# Fitting a nanobody to a DUF952 protein

A methionine sits on a strand near the end of our target, a DUF952 domain-containing protein from Aquisalinus. The starting nanobody rests against it and reaches across to a nearby helix.

Target sequence: MEPTIIYRLLTEEDWSAARADALVPRRAIDEADGYFHLSAENQLIETANLHFDGTDTLFALGFDAAALEADLKWEMAPKRGQEFPHFYGDALRVKHADRLLRLDRRPGGSFAVTGMDSL

Starting nanobody: QVQLVESGGGLVQAGGSLKVSCAASGRTRSIFSTAWFRQAPGKEREFVSGILVIGETYYADSVKGRFTISRDNTKNTVSLQMDSLKPEDTAVYYCAAATKPNEDITSPEYYDYWGQGTQVTVSS

Co-folded model of the target and the binder:
Amino acid sequence: MEPTIIYRLLTEEDWSAARADALVPRRAIDEADGYFHLSAENQLIETANLHFDGTDTLFALGFDAAALEADLKWEMAPKRGQEFPHFYGDALRVKHADRLLRLDRRPGGSFAVTGMDSL
Amino acid sequence: QVQLVESGGGLVQAGGSLKVSCAASGRTRSIFSTAWFRQAPGKEREFVSGILVIGETYYADSVKGRFTISRDNTKNTVSLQMDSLKPEDTAVYYCAAATKPNEDITSPEYYDYWGQGTQVTVSS
Repeated sequence: MEPTIIYRLLTEEDWSAARADALVPRRAIDEADGYFHLSAENQLIETANLHFDGTDTLFALGFDAAALEADLKWEMAPKRGQEFPHFYGDALRVKHADRLLRLDRRPGGSFAVTGMDSL
Repeated sequence: QVQLVESGGGLVQAGGSLKVSCAASGRTRSIFSTAWFRQAPGKEREFVSGILVIGETYYADSVKGRFTISRDNTKNTVSLQMDSLKPEDTAVYYCAAATKPNEDITSPEYYDYWGQGTQVTVSS
């Protein structure tokens, strides 16, 4: 069995709200699609670069996919040519994350992981 | 606490291949980066290759194109596939891990945890 860590990208505002509420807030795209958009480890940086070009700092909550399994589906995103993890549960809870990554934009414009905390 | 155990060293002919592995145990989810260093007799320990928490890889110029670092999350193992080996690659190979971001991934001082090393010998 291969443990898979999957990540939820959060703006600083989203992370502040998640810390306060113990729940990851939905973004507009999650509301529109009906699930939380998550990223596999190897999808994280590209997703940050493509969809968060308006900020220089992000956070990523890492979850063991097994902890989310009951409501997790891997579904094709045709524009990206890959399957992405989508979480269909009602709530994505901060207490189930086992790590937090900090991402900062490098001078070249791409995000890099610059910090990590165990949760 | 993180514990690192290397394996896979041995004797190989020049031009051959060898794979060394580093098994991590303990608080492995706190590992930010894992690297291979090597030390030949009479020389300083030098950086060989590294891999970051989300998979970005780095190589010393002397091994680029010949060595490949990889990670297996199911076994908590980082491996170094060494192809086209030369006598100059003869060294004790050490696995090292850091739990904090490293601005200088090539400096041994940034790594908190070290294995005991595995000998790689390349005969001509």

Every structure and outcome here is a computed prediction of the interface, untested by experiment. Numbering runs sequentially along each chain, without an antibody scheme.

That methionine, Met116, meets the binder's Phe32 in CDR1 and Val53 in CDR2. Phe32 also touches target Val113, while binder Arg29 and Arg71 form salt bridges with target Asp98 and Glu41, respectively. Each candidate makes swaps in the working design, the best nanobody so far.

## 1. What does arginine 29 to isoleucine do?

Result: It ranks far worse. Isoleucine cannot replace this CDR1 residue's salt bridge to target Asp98, which may be why no reliable pose emerges.

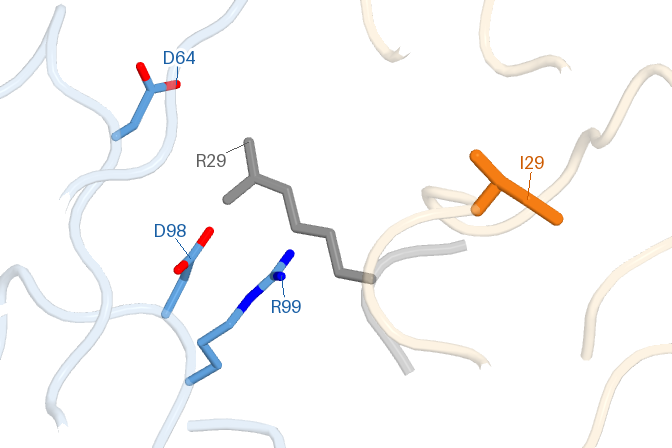
Arginine 29 (gray) to isoleucine (orange), overlaid on the earlier pose, with target Asp64, Asp98 and Arg99 in blue. Only one of the repeated predictions is pictured each time, with dashes for its possible hydrogen bonds; a bond that most other predictions lack is treated as absent in the text.

## 2. What about arginine 29 to glutamate?

Result: This is expected to hurt badly. The nanobody's placement becomes uncertain, plausibly because a negative charge would now face target Asp98.

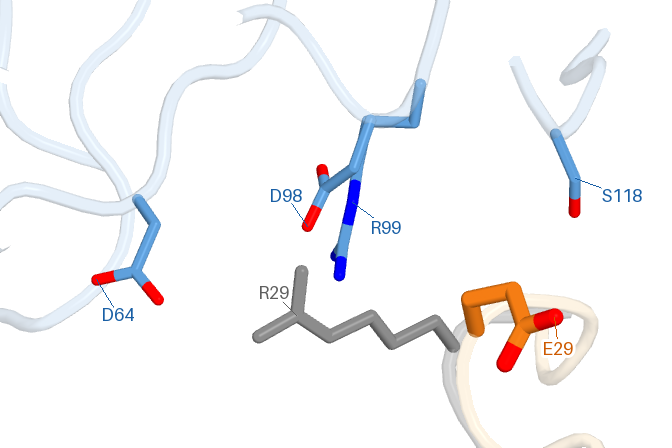
Arginine 29 to glutamate, with target Asp98 and Arg99.

## 3. How do arginine 29 to asparagine, isoleucine 31 to valine, valine 53 to leucine and proline 101 to arginine fare?

Result: They rank far worse. The old residues met target Asp98 and the Thr114 to Met116 stretch; the new ones cannot be placed reliably. Losing binder Arg29 could be enough to explain it.

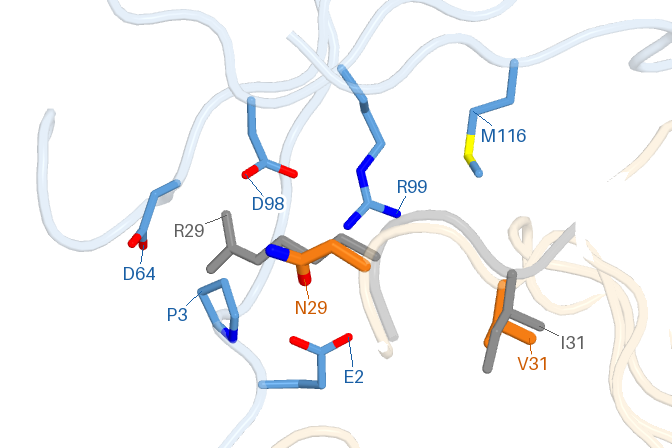
Arginine 29 to asparagine and isoleucine 31 to valine, with target Asp98 and Met116.

## 4. And arginine 29 to histidine, isoleucine 31 to serine, isoleucine 54 to tyrosine and proline 101 to tyrosine?

Result: This candidate ranks far worse, with no dependable pose. It gives up both binder Arg29's salt bridge and Ile54's fit against target Ile45 and Val113, so no single swap can be blamed.

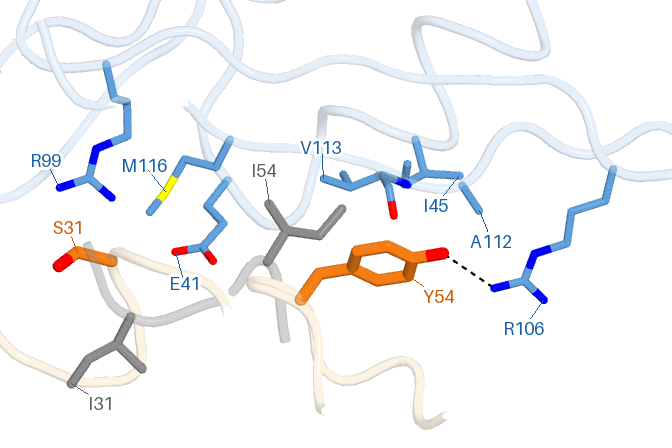
Isoleucine 54 to tyrosine and isoleucine 31 to serine, with target Ile45, Val113 and Met116.

## 5. What comes of lysine 100 to glutamine?

Result: The ranking holds level, and the swap is dropped. Neither side chain engages the target steadily from this CDR3 position, though framework Asn73 gains a hydrogen bond to target Glu41.

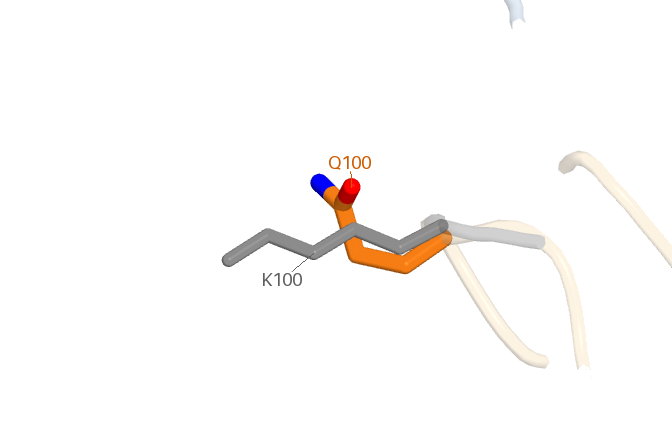
Lysine 100 to glutamine, with no target residue close enough to draw.

## 6. How does proline 101 to tyrosine fare?

Result: It ranks about the same, so proline stays. In CDR3, tyrosine keeps proline's contact with target Thr114 but loses Gly115. Binder Ile54 picks up target Tyr7, while Arg29 stops nestling against target Asp98.

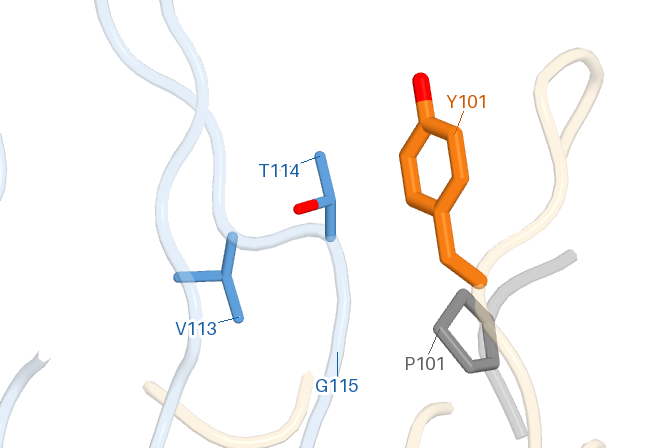
Proline 101 to tyrosine, with target Val113, Thr114 and Gly115.

## 7. What about phenylalanine 32 to tryptophan, valine 53 to leucine, isoleucine 54 to methionine and glutamate 56 to glutamine?

Result: Together they are expected to hurt greatly. The first three positions covered target Ile45, Val113 and Met116, and now no convincing pose appears. Larger or longer side chains may fit this hydrophobic patch poorly.

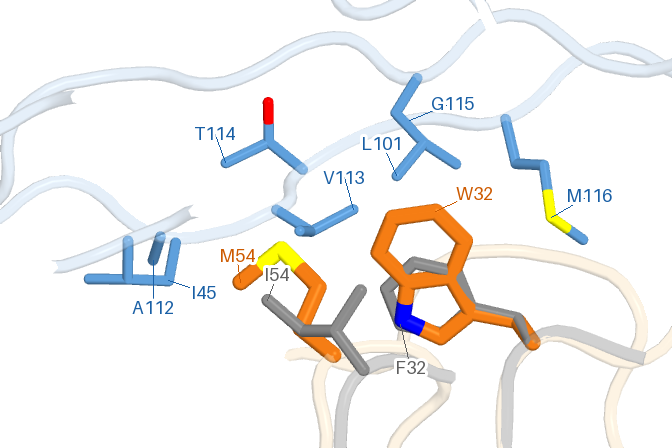
Isoleucine 54 to methionine and phenylalanine 32 to tryptophan, overlaid on the earlier pose, with target Ile45, Val113 and Met116.

## 8. What do serine 30 to aspartate, glycine 55 to alanine, threonine 99 to arginine and lysine 100 to glutamine do?

Result: The candidate ranks better and becomes the working design. Binder Asp30 hydrogen-bonds to target Ser118, which serine only grazed. Three previously idle binder positions join in: Ala55 rests against target Glu41 and Asn42, Arg99 brushes target Met116, and Gln100 hydrogen-bonds to that methionine's backbone. Gln100 alone was neutral, so the gain seems to need at least one of its companions.

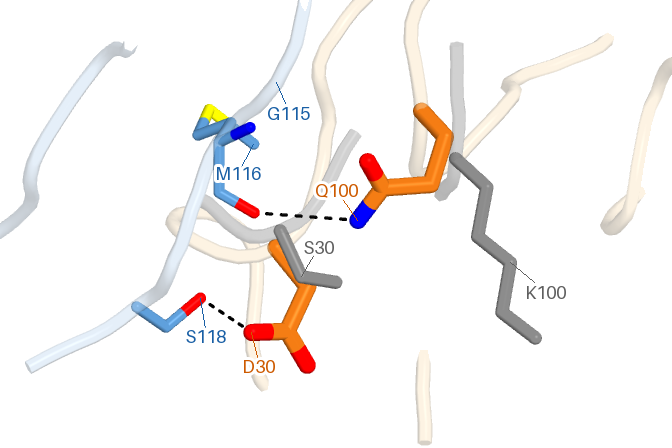
Serine 30 to aspartate and lysine 100 to glutamine, with target Met116 and Ser118.

## 9. What comes of leucine 52 to serine?

Result: It ranks far better and is kept. Neither residue makes steady target contact, but the CDR2 neighbors change partners. Val53 trades contacts with target Arg99 and Met116 for a hydrogen bond from its backbone to target Tyr7, and Ile54 settles against that tyrosine. The smaller serine may let the loop reseat itself.

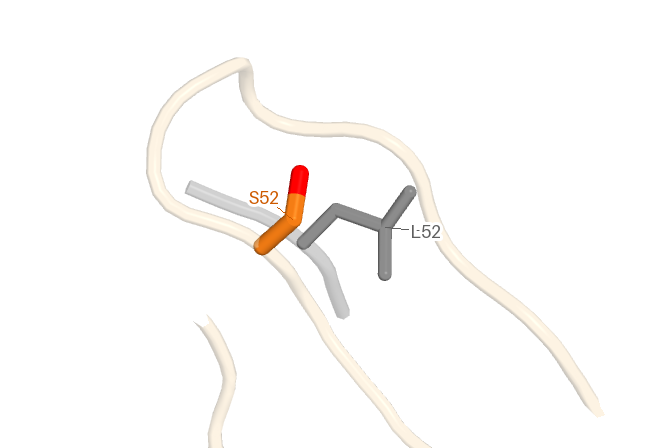
Leucine 52 to serine, with no target residue in drawing range.

## 10. And threonine 57 to isoleucine, asparagine 102 to serine and glutamate 109 to aspartate?

Result: The trio is expected to help and joins the working design. These CDR2 and CDR3 positions have no steady target contact before or after, leaving the gain unexplained.

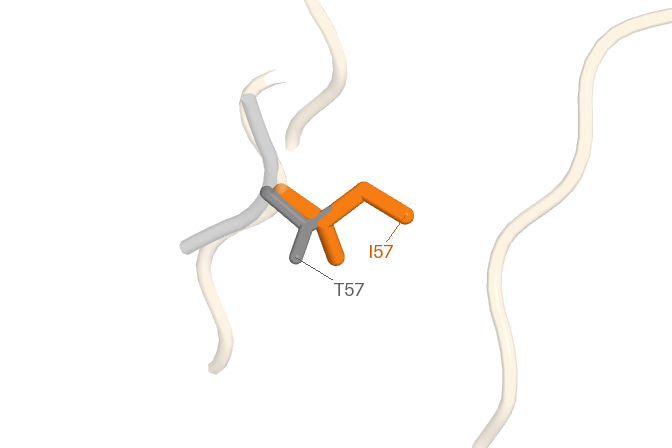
Threonine 57 to isoleucine, with no target residue near enough to show.

## 11. How do isoleucine 31 to valine, isoleucine 54 to valine and arginine 99 to histidine fare?

Result: They rank far worse. Binder positions 31 and 99 still skim target Met116, but Val54 loses target Tyr7 and Ile45, keeping only Val113. Its shorter reach is a likely cause, although binder Arg27 and Arg29 also lose contacts with target Ser118.

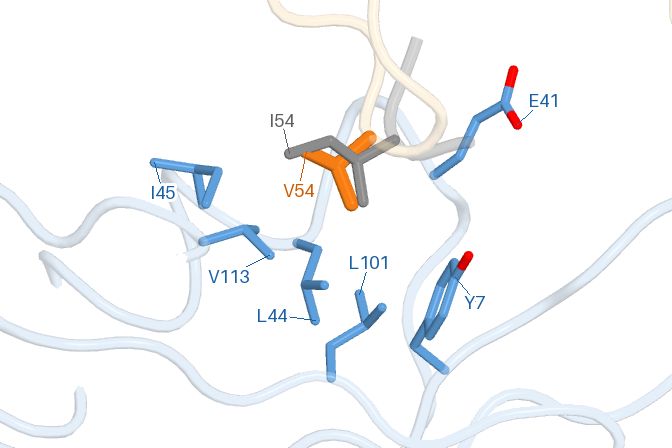
Isoleucine 54 to valine, with target Tyr7, Ile45 and Val113.

## 12. What about threonine 28 to asparagine, valine 53 to isoleucine and isoleucine 54 to leucine?

Result: This set is expected to hurt. Binder Leu54 adds target Glu41 and Leu44 to its contacts, and position 28 loses only a glancing touch. However, Ile53 gives up valine's fit against target Ile5 and its bond to Tyr7, which may outweigh the extra packing.

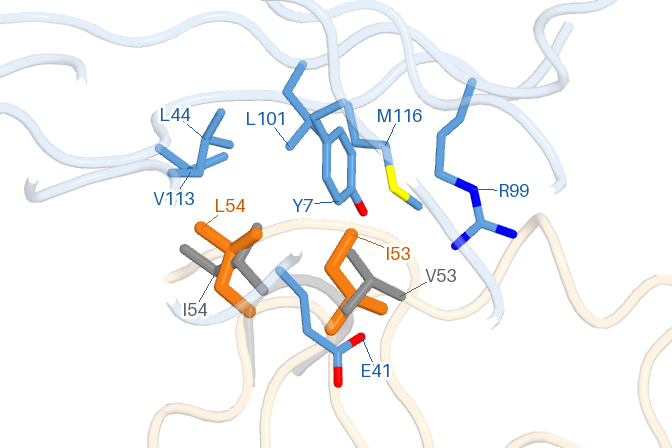
Isoleucine 54 to leucine and valine 53 to isoleucine, with target Tyr7, Glu41 and Leu44.

## 13. What do aspartate 30 to serine, alanine 55 to glycine, proline 101 to alanine and tyrosine 110 to aspartate do?

Result: The candidate ranks far worse. Binder Ser30 loses the bond to target Ser118, Gly55 only grazes target Glu41, and Ala101 keeps target Thr114 but sheds Val113 and Gly115. Position 110 has no steady contact either way. Several losses probably add up.

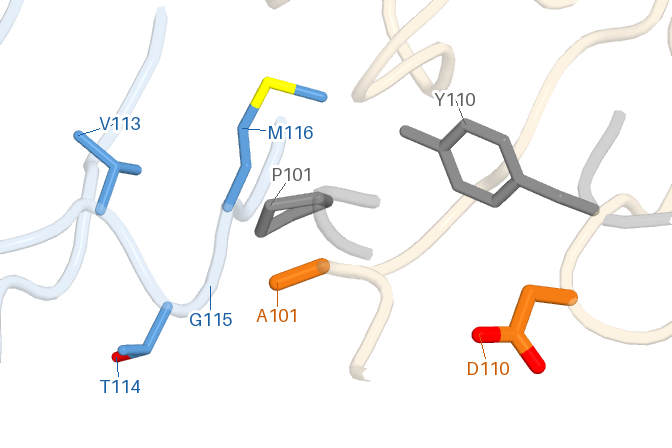
Proline 101 to alanine and tyrosine 110 to aspartate, with target Val113 through Met116.

## 14. And valine 53 to proline, alanine 55 to glycine, glutamate 56 to serine and glutamine 100 to lysine?

Result: These are expected to hurt severely, and no trustworthy pose remains. Binder Val53 and Gln100 had hydrogen-bonded to target Tyr7 and Met116. Proline, rigid and lacking a backbone NH, might distort CDR2, but its effect is not isolated.

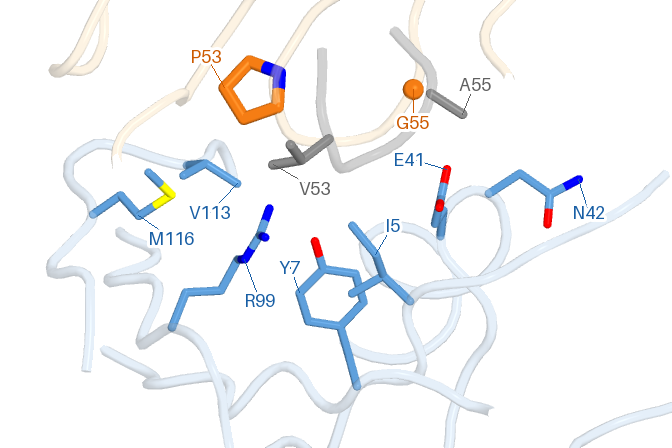
Valine 53 to proline and alanine 55 to glycine, overlaid on the earlier pose, with target Ile5, Tyr7 and Glu41.

## 15. What does alanine 55 to glycine do alone?

Result: It ranks worse. Alanine's packing against target Glu41 and Asn42 dwindles to a faint touch on Glu41. The methyl group probably fills a small space beside the helix, and may also steady the loop.

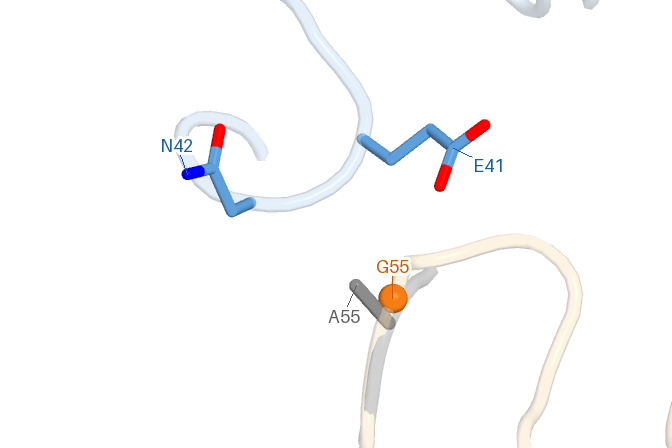
Alanine 55 to glycine, with target Glu41 and Asn42.

## 16. How do aspartate 30 to serine, isoleucine 31 to phenylalanine and proline 101 to tyrosine fare?

Result: The combination ranks far worse. Binder positions 27 and 30 lose their hydrogen bonds to target Ser118, and Arg29 loses one to the backbone of target Leu119. Phe31 hardly reaches target Met116, and Tyr101 misses target Gly115. The frayed CDR1 network is a plausible cause.

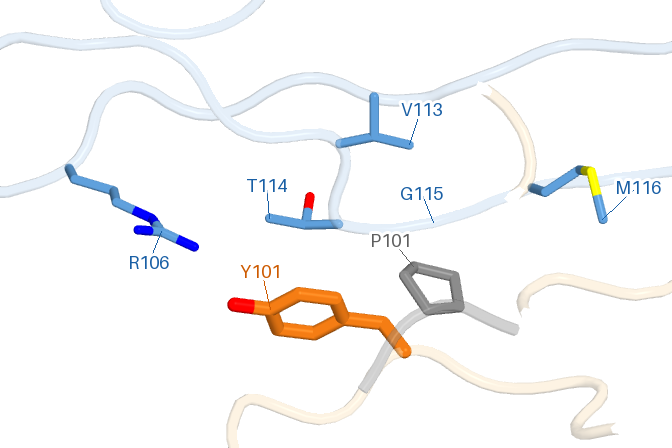
Proline 101 to tyrosine, with target Val113, Thr114 and Gly115.

## What does this target want?

The best design overall is candidate 10, which ranks far better than the start. Its new residues are Asp30, Ser52, Ala55, Ile57, Arg99, Gln100, Ser102 and Asp109.

Final nanobody: QVQLVESGGGLVQAGGSLKVSCAASGRTRDIFSTAWFRQAPGKEREFVSGISVIAEIYYADSVKGRFTISRDNTKNTVSLQMDSLKPEDTAVYYCAAARQPSEDITSPDYYDYWGQGTQVTVSS

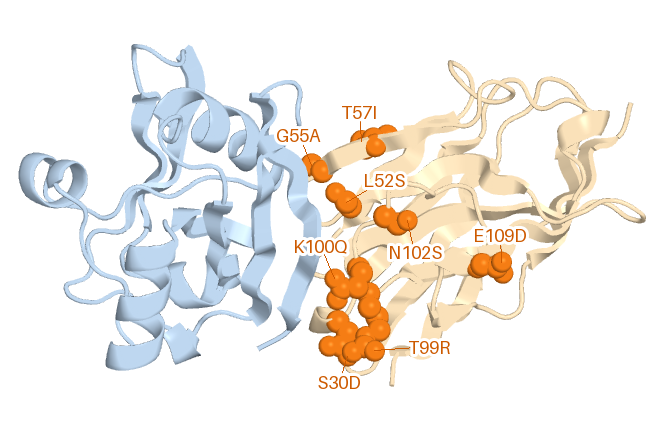
The final complex, with the target pale blue, the binder pale orange and changed side chains as orange spheres.

The predictions favor a closely fitted hydrophobic center: binder Phe32 on target Val113 and Met116, Ile54 among target Tyr7, Ile45 and Val113, and Pro101 along target Val113 to Gly115. In CDR2 they also favor Val53 against target Ile5 with its backbone bonded to Tyr7, alanine at 55 beside the helix, and a small serine at 52.

Polar groups surround that center. Binder Arg27 and Asp30 hydrogen-bond to target Ser118, while Arg29 and Gln100 bond to the backbone of target Leu119 and Met116. Framework Arg71 and Asn73 both engage target Glu41.

The clearest things to avoid, by these predictions, are replacing binder Arg29 and returning to leucine at 52 or glycine at 55. Every candidate that alters Phe32, Val53 or Ile54 also loses ground, though always with other swaps present, so even conservative changes there deserve caution.